User: How does a binder hold on to a surface made largely of loops, where glycine and alanine offer little but backbone and methyl groups, and the neighbouring stretch mixes rings with polar side chains? That is the problem posed by this DUF4232 domain-containing protein from Pseudonocardiaceae.

The target is: MPATTPSDAGDDNCTANDVRLELGQGDAGAGSRYRPLRITNVSGTPCTVRGFPGVSYVAGDDEHQVGGAAVHEGDDGAPVRLATGETAAATIQLVNVHNYDPAQCRPTPVRGLRVYLPQGTASKFVPDPGTGCASTDIPGHQLSVKSVHPA

The starting minibinder, 83 residues long, is: NYYLYYFNNGFYSERAREEFKQLYAQYEFIKRWFLRARKAGEIDEELREYMRSLREDVLYFYREYRFEFMLLLYREVLWMLSQ

Backbone model:
């Protein structure tokens, strides 16, 4: 019945099953790494992504969350339409745990990131062995994320 | 913090201001830790890892932004590492 909306090429949101996620190499700053989360449409039909991914560290076989999820930085930005094979990116800041007093941070090994697409309800795991803060009481954040942009 | 206030009112980008704020807080807690450890005769490898990380962050910040105060911090960190 509603022929006016959901079937148009490029107007549906990308879902977790539509995409492959990767962390790119990125660059360093003082006390942080800034890495692009690359979101590639592998589904065979166009889809749209807009806004901030959800990002958190996870540990263990159960992928339990370690510490606080990424804070959002900057504005939402424009929607990004991804044809098959096209990639959007969102910059993730990963703060070095050495920026924080270890008594506050409680440095903890992590297996990588749990990522939700903007407007998504299902998550995907992105491998990135490292160290996160188990505490949420650090004076700042351990992760931040900017909105998606065309890559 | 006088240096944070002074830096935040300068002509630096928002990223630079946030990095400086984090760096100065990092310096403060590491210096407190160092002074206590030195008094106790307990400067250990974990503290040295944090001091080395601070050294790299200070050097990076100076190279990137040429904020002269970083030379004073760098000298302080080198002194701590020499102990």

Expert: The binder uses its second and third helices to meet two patches of the target: the small-residue loop from A28 to G31, with Y34 nearby, and the stretch from H98 to P102. All structures and effects here are computed rather than measured, with each outcome drawn from comparing predicted interfaces.

User: The binder's Y50, in helix 3, rests against the target's H98 and P102. Could Y50F cost the binder some of its grip?

Expert: Yes, the predicted grip loosens sharply, and no reliable binding arrangement emerges. Only the hydroxyl is removed, and it has no identified hydrogen bond to the target, so the contacts don't explain the loss.

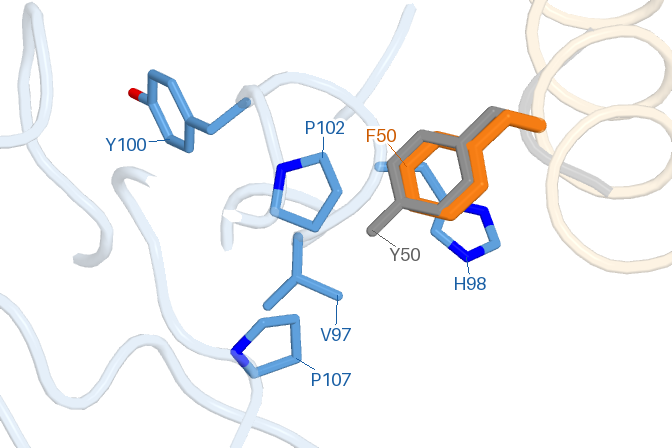
Y50F is overlaid on the earlier pose near the target's H98 and P102, with the old side chain gray, the new one orange and target residues blue. Each close-up shows one of several predicted models, with close polar atoms joined by dashes; the text follows the consensus of the predictions, so the two can differ.

User: The binder's Q26, in helix 2, touches the target's N99. Is Q26F, paired with Y50L beside the target's H98 and P102, likely to make the binder stickier?

Expert: No, it is predicted to be far less sticky, with no dependable pose. Both replacements remove polar groups and change side-chain shape, so either could be responsible.

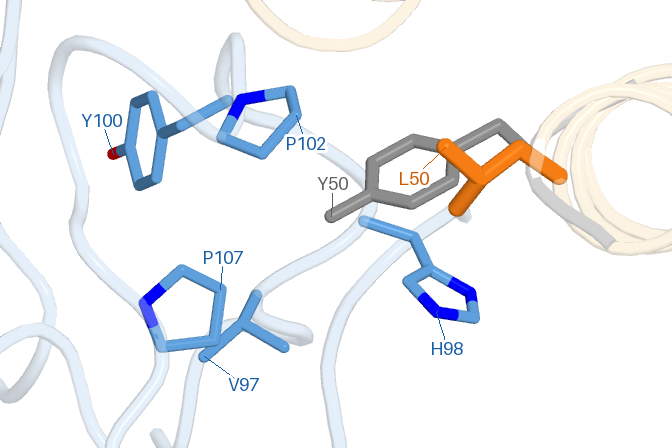
Y50L is overlaid on the earlier pose near the target's H98, Y100 and P102.

User: Take Q26R, again at the contact with the target's N99, plus E64K at a helix 3 position with no stable contact. Would this variant bind less well than the running best?

Expert: No, it is predicted to bind about as well, and it is not kept. R26 lies against the target's H98 and N99, hydrogen bonding to the former's backbone and to the latter, while K64 grazes A28. The binder's Q22 settles against the target's N99, but its E19 loses packing on A30. Gains and losses may cancel.

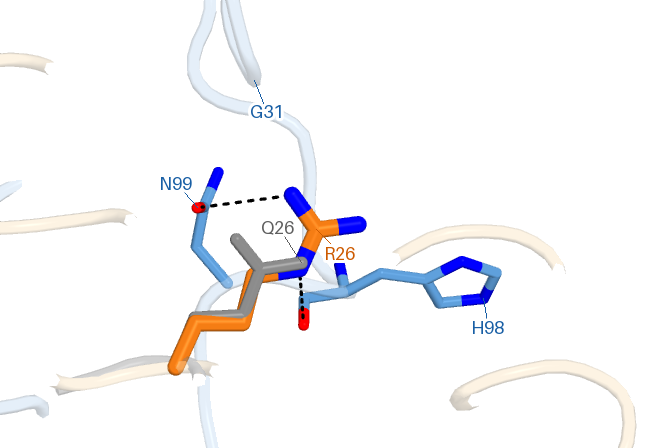
Q26R is shown with the target's G31, H98 and N99.

User: The binder's F29, in helix 2, lies across the target's N99, Y100 and D101. Does F29L compromise binding?

Expert: Yes, severely in the prediction, which finds no convincing pose. Leucine is still hydrophobic, so the broad, flat face of the ring is probably what suits this stretch.

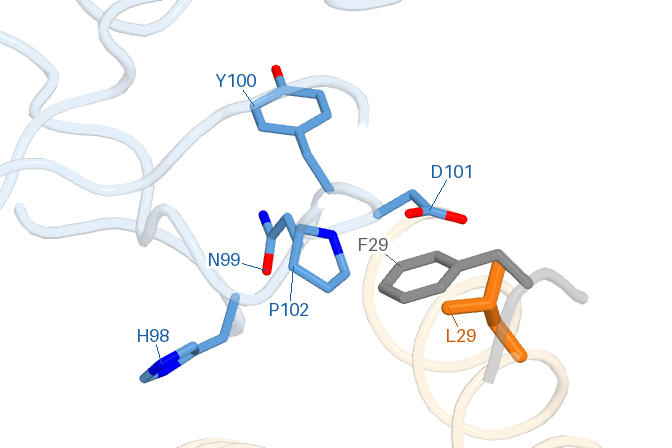
F29L is shown beside the target's H98 to P102.

User: D44 sits in a binder loop and makes no lasting contact with the target. Should D44S be avoided?

Expert: Not necessarily; it is predicted to be neutral, and it is not adopted. Serine also stays clear of the target, which presumably explains why losing this charge matters little.

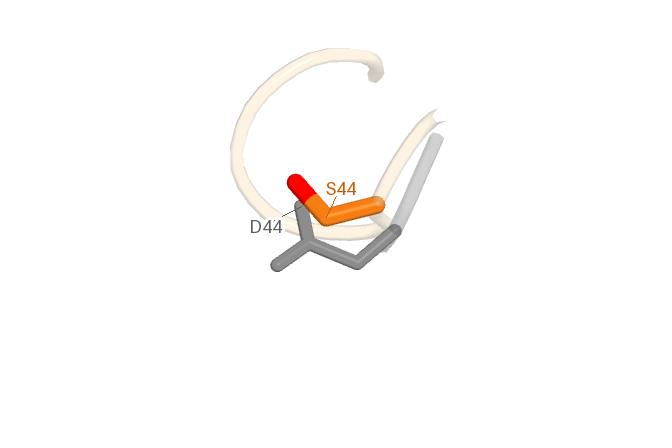
D44S is shown with no target residue close enough to draw.

User: Q26V and F29R together alter the binder's contacts with the target's N99, Y100 and D101. What is the expected affinity change?

Expert: A large predicted decrease, without a trustworthy pose. Valine is short and a poor helix former, and arginine replaces the aromatic ring, but their effects can't be separated here.

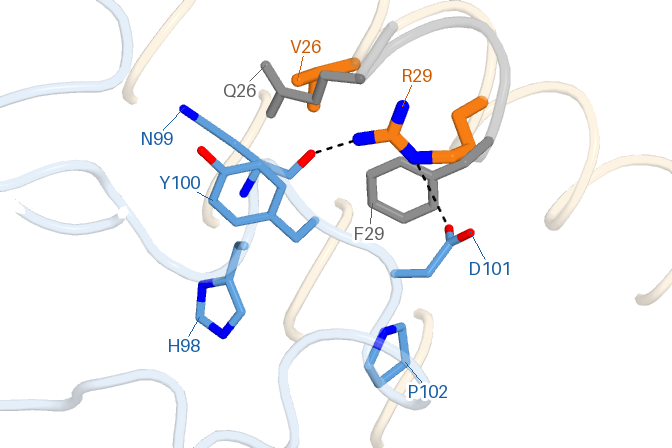
F29R and Q26V are shown near the target's H98 to P102.

User: The binder's E19, in helix 2, touches the target's A30 and hydrogen bonds to its Y34. Could E19A weaken the grip?

Expert: Yes, the modelled grip is much weaker, and the binder finds no clear placement. Alanine has neither the reach nor the hydrogen-bond acceptor of glutamate, which suggests that the link to Y34 is an anchor.

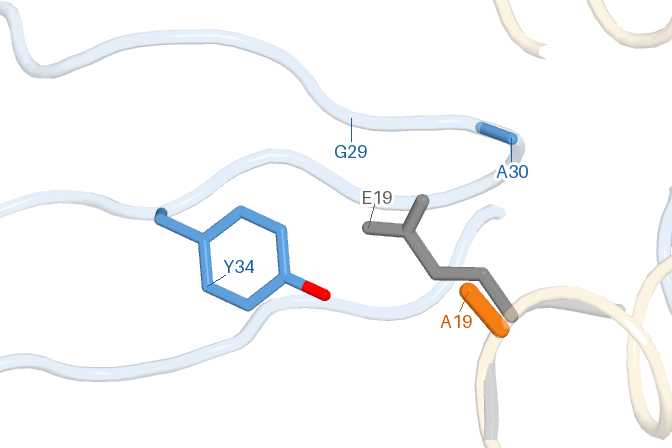
E19A is overlaid on the earlier pose near the target's G29, A30 and Y34.

User: E19N puts an amide at that contact with the target's A30 and Y34, and comes with F29L at the N99 to D101 stretch. Is the pair likely to be stickier?

Expert: No, it is expected to be much less sticky, and its pose is uncertain. Asparagine may be too short to reach Y34, but F29L is very damaging alone, so this says little about E19N.

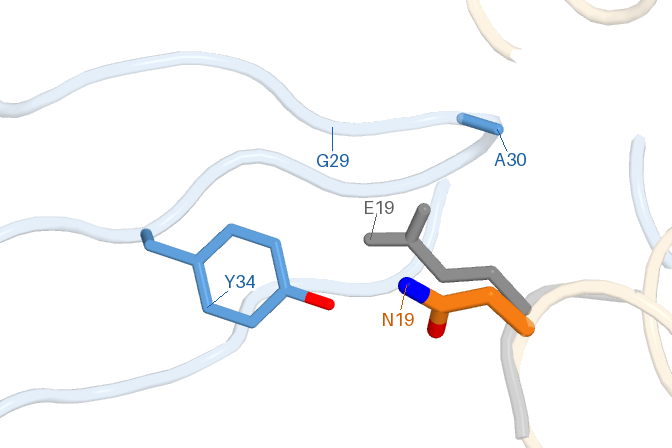
E19N is overlaid on the earlier pose near the target's G29, A30 and Y34.

User: The binder's Q22, in helix 2, brushes the target's S32, Q93, N99 and H141, while its F61, in helix 3, rests on A30. Would Q22N with F61W bind less well than the running best?

Expert: Yes, far less well by prediction, with no credible pose. Tryptophan might crowd the target's loop, or asparagine might fall short of its neighbours; neither is examined alone.

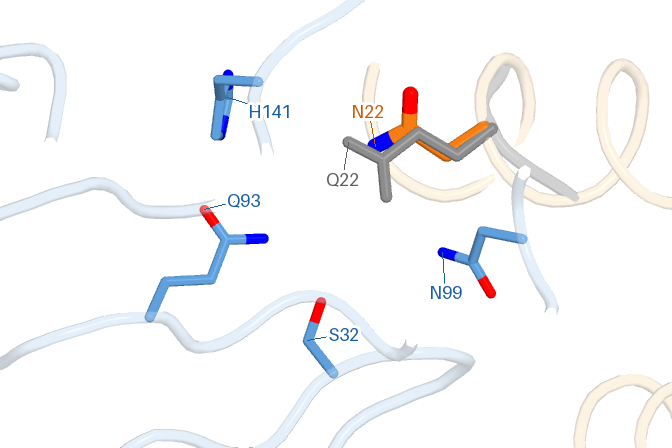
Q22N is overlaid on the earlier pose near the target's S32, Q93, N99 and H141.

User: Does F29R by itself, replacing the ring that covers the target's N99, Y100 and D101, compromise binding?

Expert: Yes, predicted binding falls steeply and no pose is well supported. Arginine could in principle pair with D101, but a flexible, charged chain is apparently no substitute for the ring.

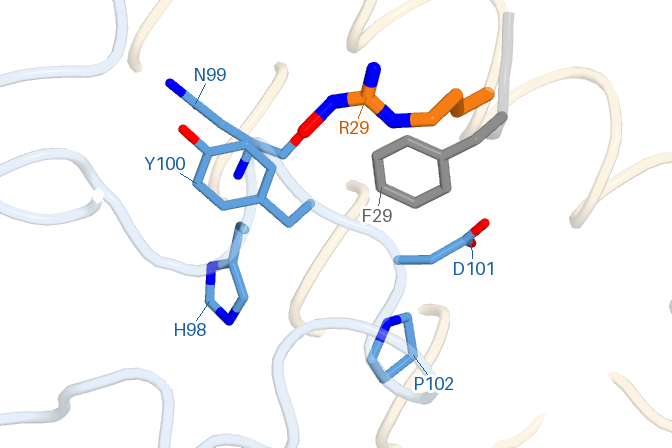
F29R is shown beside the target's H98 to P102.

User: Q26M swaps the amide touching the target's N99 for a thioether. Should it be avoided?

Expert: Yes, computed binding drops heavily, leaving no reliable pose. Methionine is close to glutamine in size but poor at hydrogen bonding. Together with the phenylalanine, valine and arginine variants, this suggests that position 26 needs a polar tip.

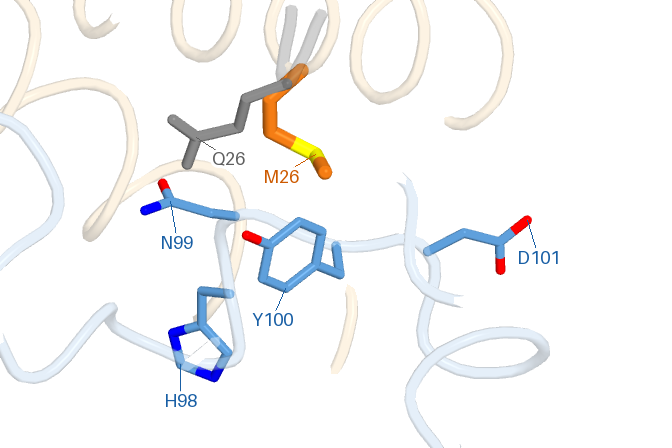
Q26M is shown with the target's H98, N99, Y100 and D101.

User: The binder's S53, in helix 3, sits against the target's H98. What affinity change is expected for S53E?

Expert: None to speak of is predicted, so serine stays. Glutamate keeps the H98 contact and adds a hydrogen bond to the target's N96, but that may only repay the cost of drawing a carboxylate out of water.

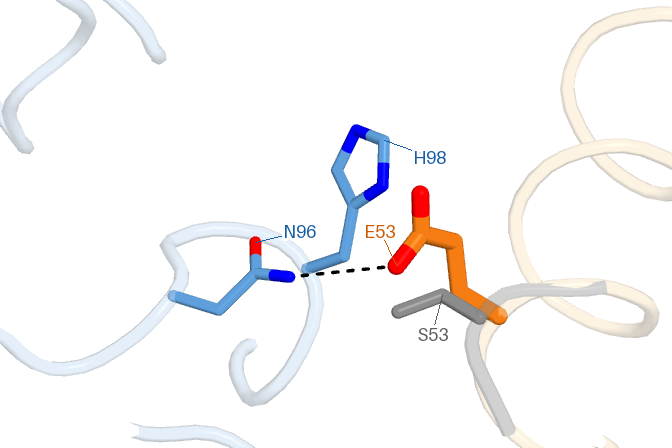
S53E is shown with the target's N96 and H98.

User: The binder's D57, in helix 3, touches the target's A30 and hydrogen bonds to the backbone of G31. Could D57S, combined with F29G at the N99 to D101 stretch, cost some grip?

Expert: Yes, a great deal of predicted grip, and no settled pose remains. Glycine removes the ring and tends to destabilize helices, while serine may not reach G31. The other replacements of F29 suggest that losing the ring could be enough.

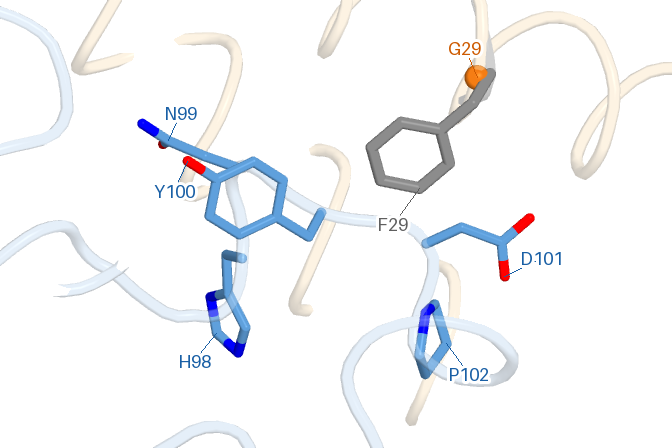
F29G is overlaid on the earlier pose near the target's H98 to P102.

User: The binder's E18, in helix 2, has no persistent contact with the target. Is E18L likely to make it stickier?

Expert: No, predicted stickiness is essentially unchanged, and the starting design remains the running best. Leucine makes no regular contact either, so its hydrophobic surface seems to have nothing to cover.

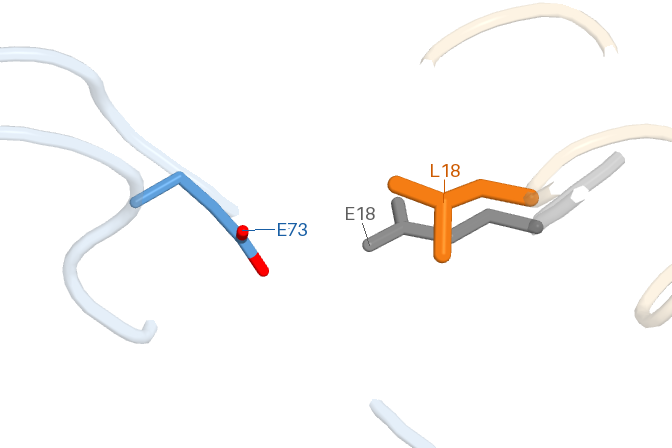
E18L is shown near the target's E73.

User: Now pair Q26R, at the contact with the target's N99, with R63E, a helix 3 position without a stable contact. Would this variant bind less well than the running best?

Expert: No, it is predicted to bind better, and it becomes the running best, carrying both replacements forward. R26 again nestles against the target's H98 and N99, hydrogen bonding to the H98 backbone and to N99. The binder's E19 gains packing on the target's Y34, and its Q22 on N99.

E63 stays off the target, though it might act through overall charge or the binder's own fold. Since Q26R with E64K is neutral, neither replacement can take the credit alone.

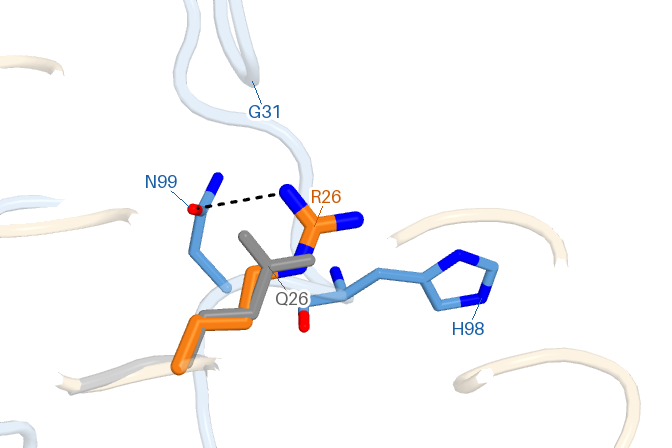
Q26R is shown with the target's G31, H98 and N99.

User: D57E lengthens the binder's acid, which in the starting design meets the target's A30 and the backbone of G31. Does it compromise binding relative to the new running best?

Expert: Yes, the predicted loss is large, with no convincing pose. The charge is the same, so geometry is the likely cause: an extra methylene may not fit so close to the loop's backbone.

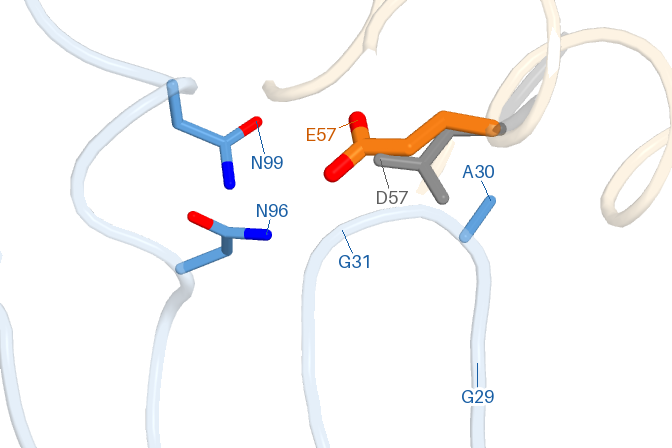
D57E is overlaid on the earlier pose near the target's G29, A30, G31, N96 and N99.

User: In the running best, the binder's Q22 lies against the target's N99 and hydrogen bonds to its Y100. Should Q22M be avoided?

Expert: No, it boosts predicted binding and is kept. Methionine gives up that hydrogen bond and only skims the target's S32, Q93, V95 and N99, while the binder's E18 gains a hydrogen bond to Q93. A flexible nonpolar chain may suit the space near V95, but such light contacts don't fully explain the gain.

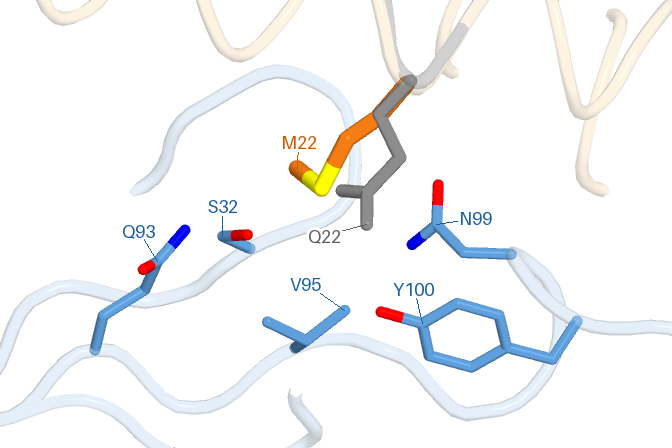
Q22M is shown with the target's S32, Q93, V95, N99 and Y100.

User: Which design is best overall?

Expert: The one carrying Q22M, Q26R and R63E. It is predicted to bind far better than the start, and its interface is modelled with confidence.

Its sequence is: NYYLYYFNNGFYSERAREEFKMLYARYEFIKRWFLRARKAGEIDEELREYMRSLREDVLYFYEEYRFEFMLLLYREVLWMLSQ

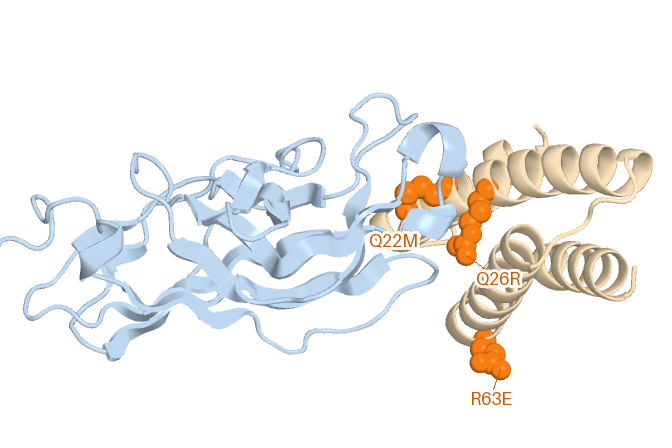
The whole final complex shows the target in pale blue, the binder in pale orange and the side chains changed from the start as orange spheres.

User: What does this target want from a binder?

Expert: Along the target's H98 to P102, the predictions favor aromatic rings and a long polar side chain. That means phenylalanine at binder position 29, tyrosine at 50, and arginine or glutamine at 26, with arginine reaching the H98 backbone. The binder's W33 on P102 and E49 on H98 complete this patch, although neither is varied, and position 53 accepts serine or glutamate.

At the target's A28 to G31 loop and Y34, they favor precise reach: glutamate at binder position 19 to hydrogen bond with Y34, and the shorter aspartate at 57. The binder's Y60 and F61 cover the loop, and its R15 forms a salt bridge with the target's D27, though their individual contributions are untested. Between the patches, methionine is favored at 22 alongside R26 and E63.

The predictions argue against nonpolar side chains at 26, losing the ring at 29, trimming 19 to alanine, and even the seemingly conservative Y50F and D57E. Swaps at 18 and 44 change little, and an added hydrogen bond, as with S53E, need not improve predicted binding.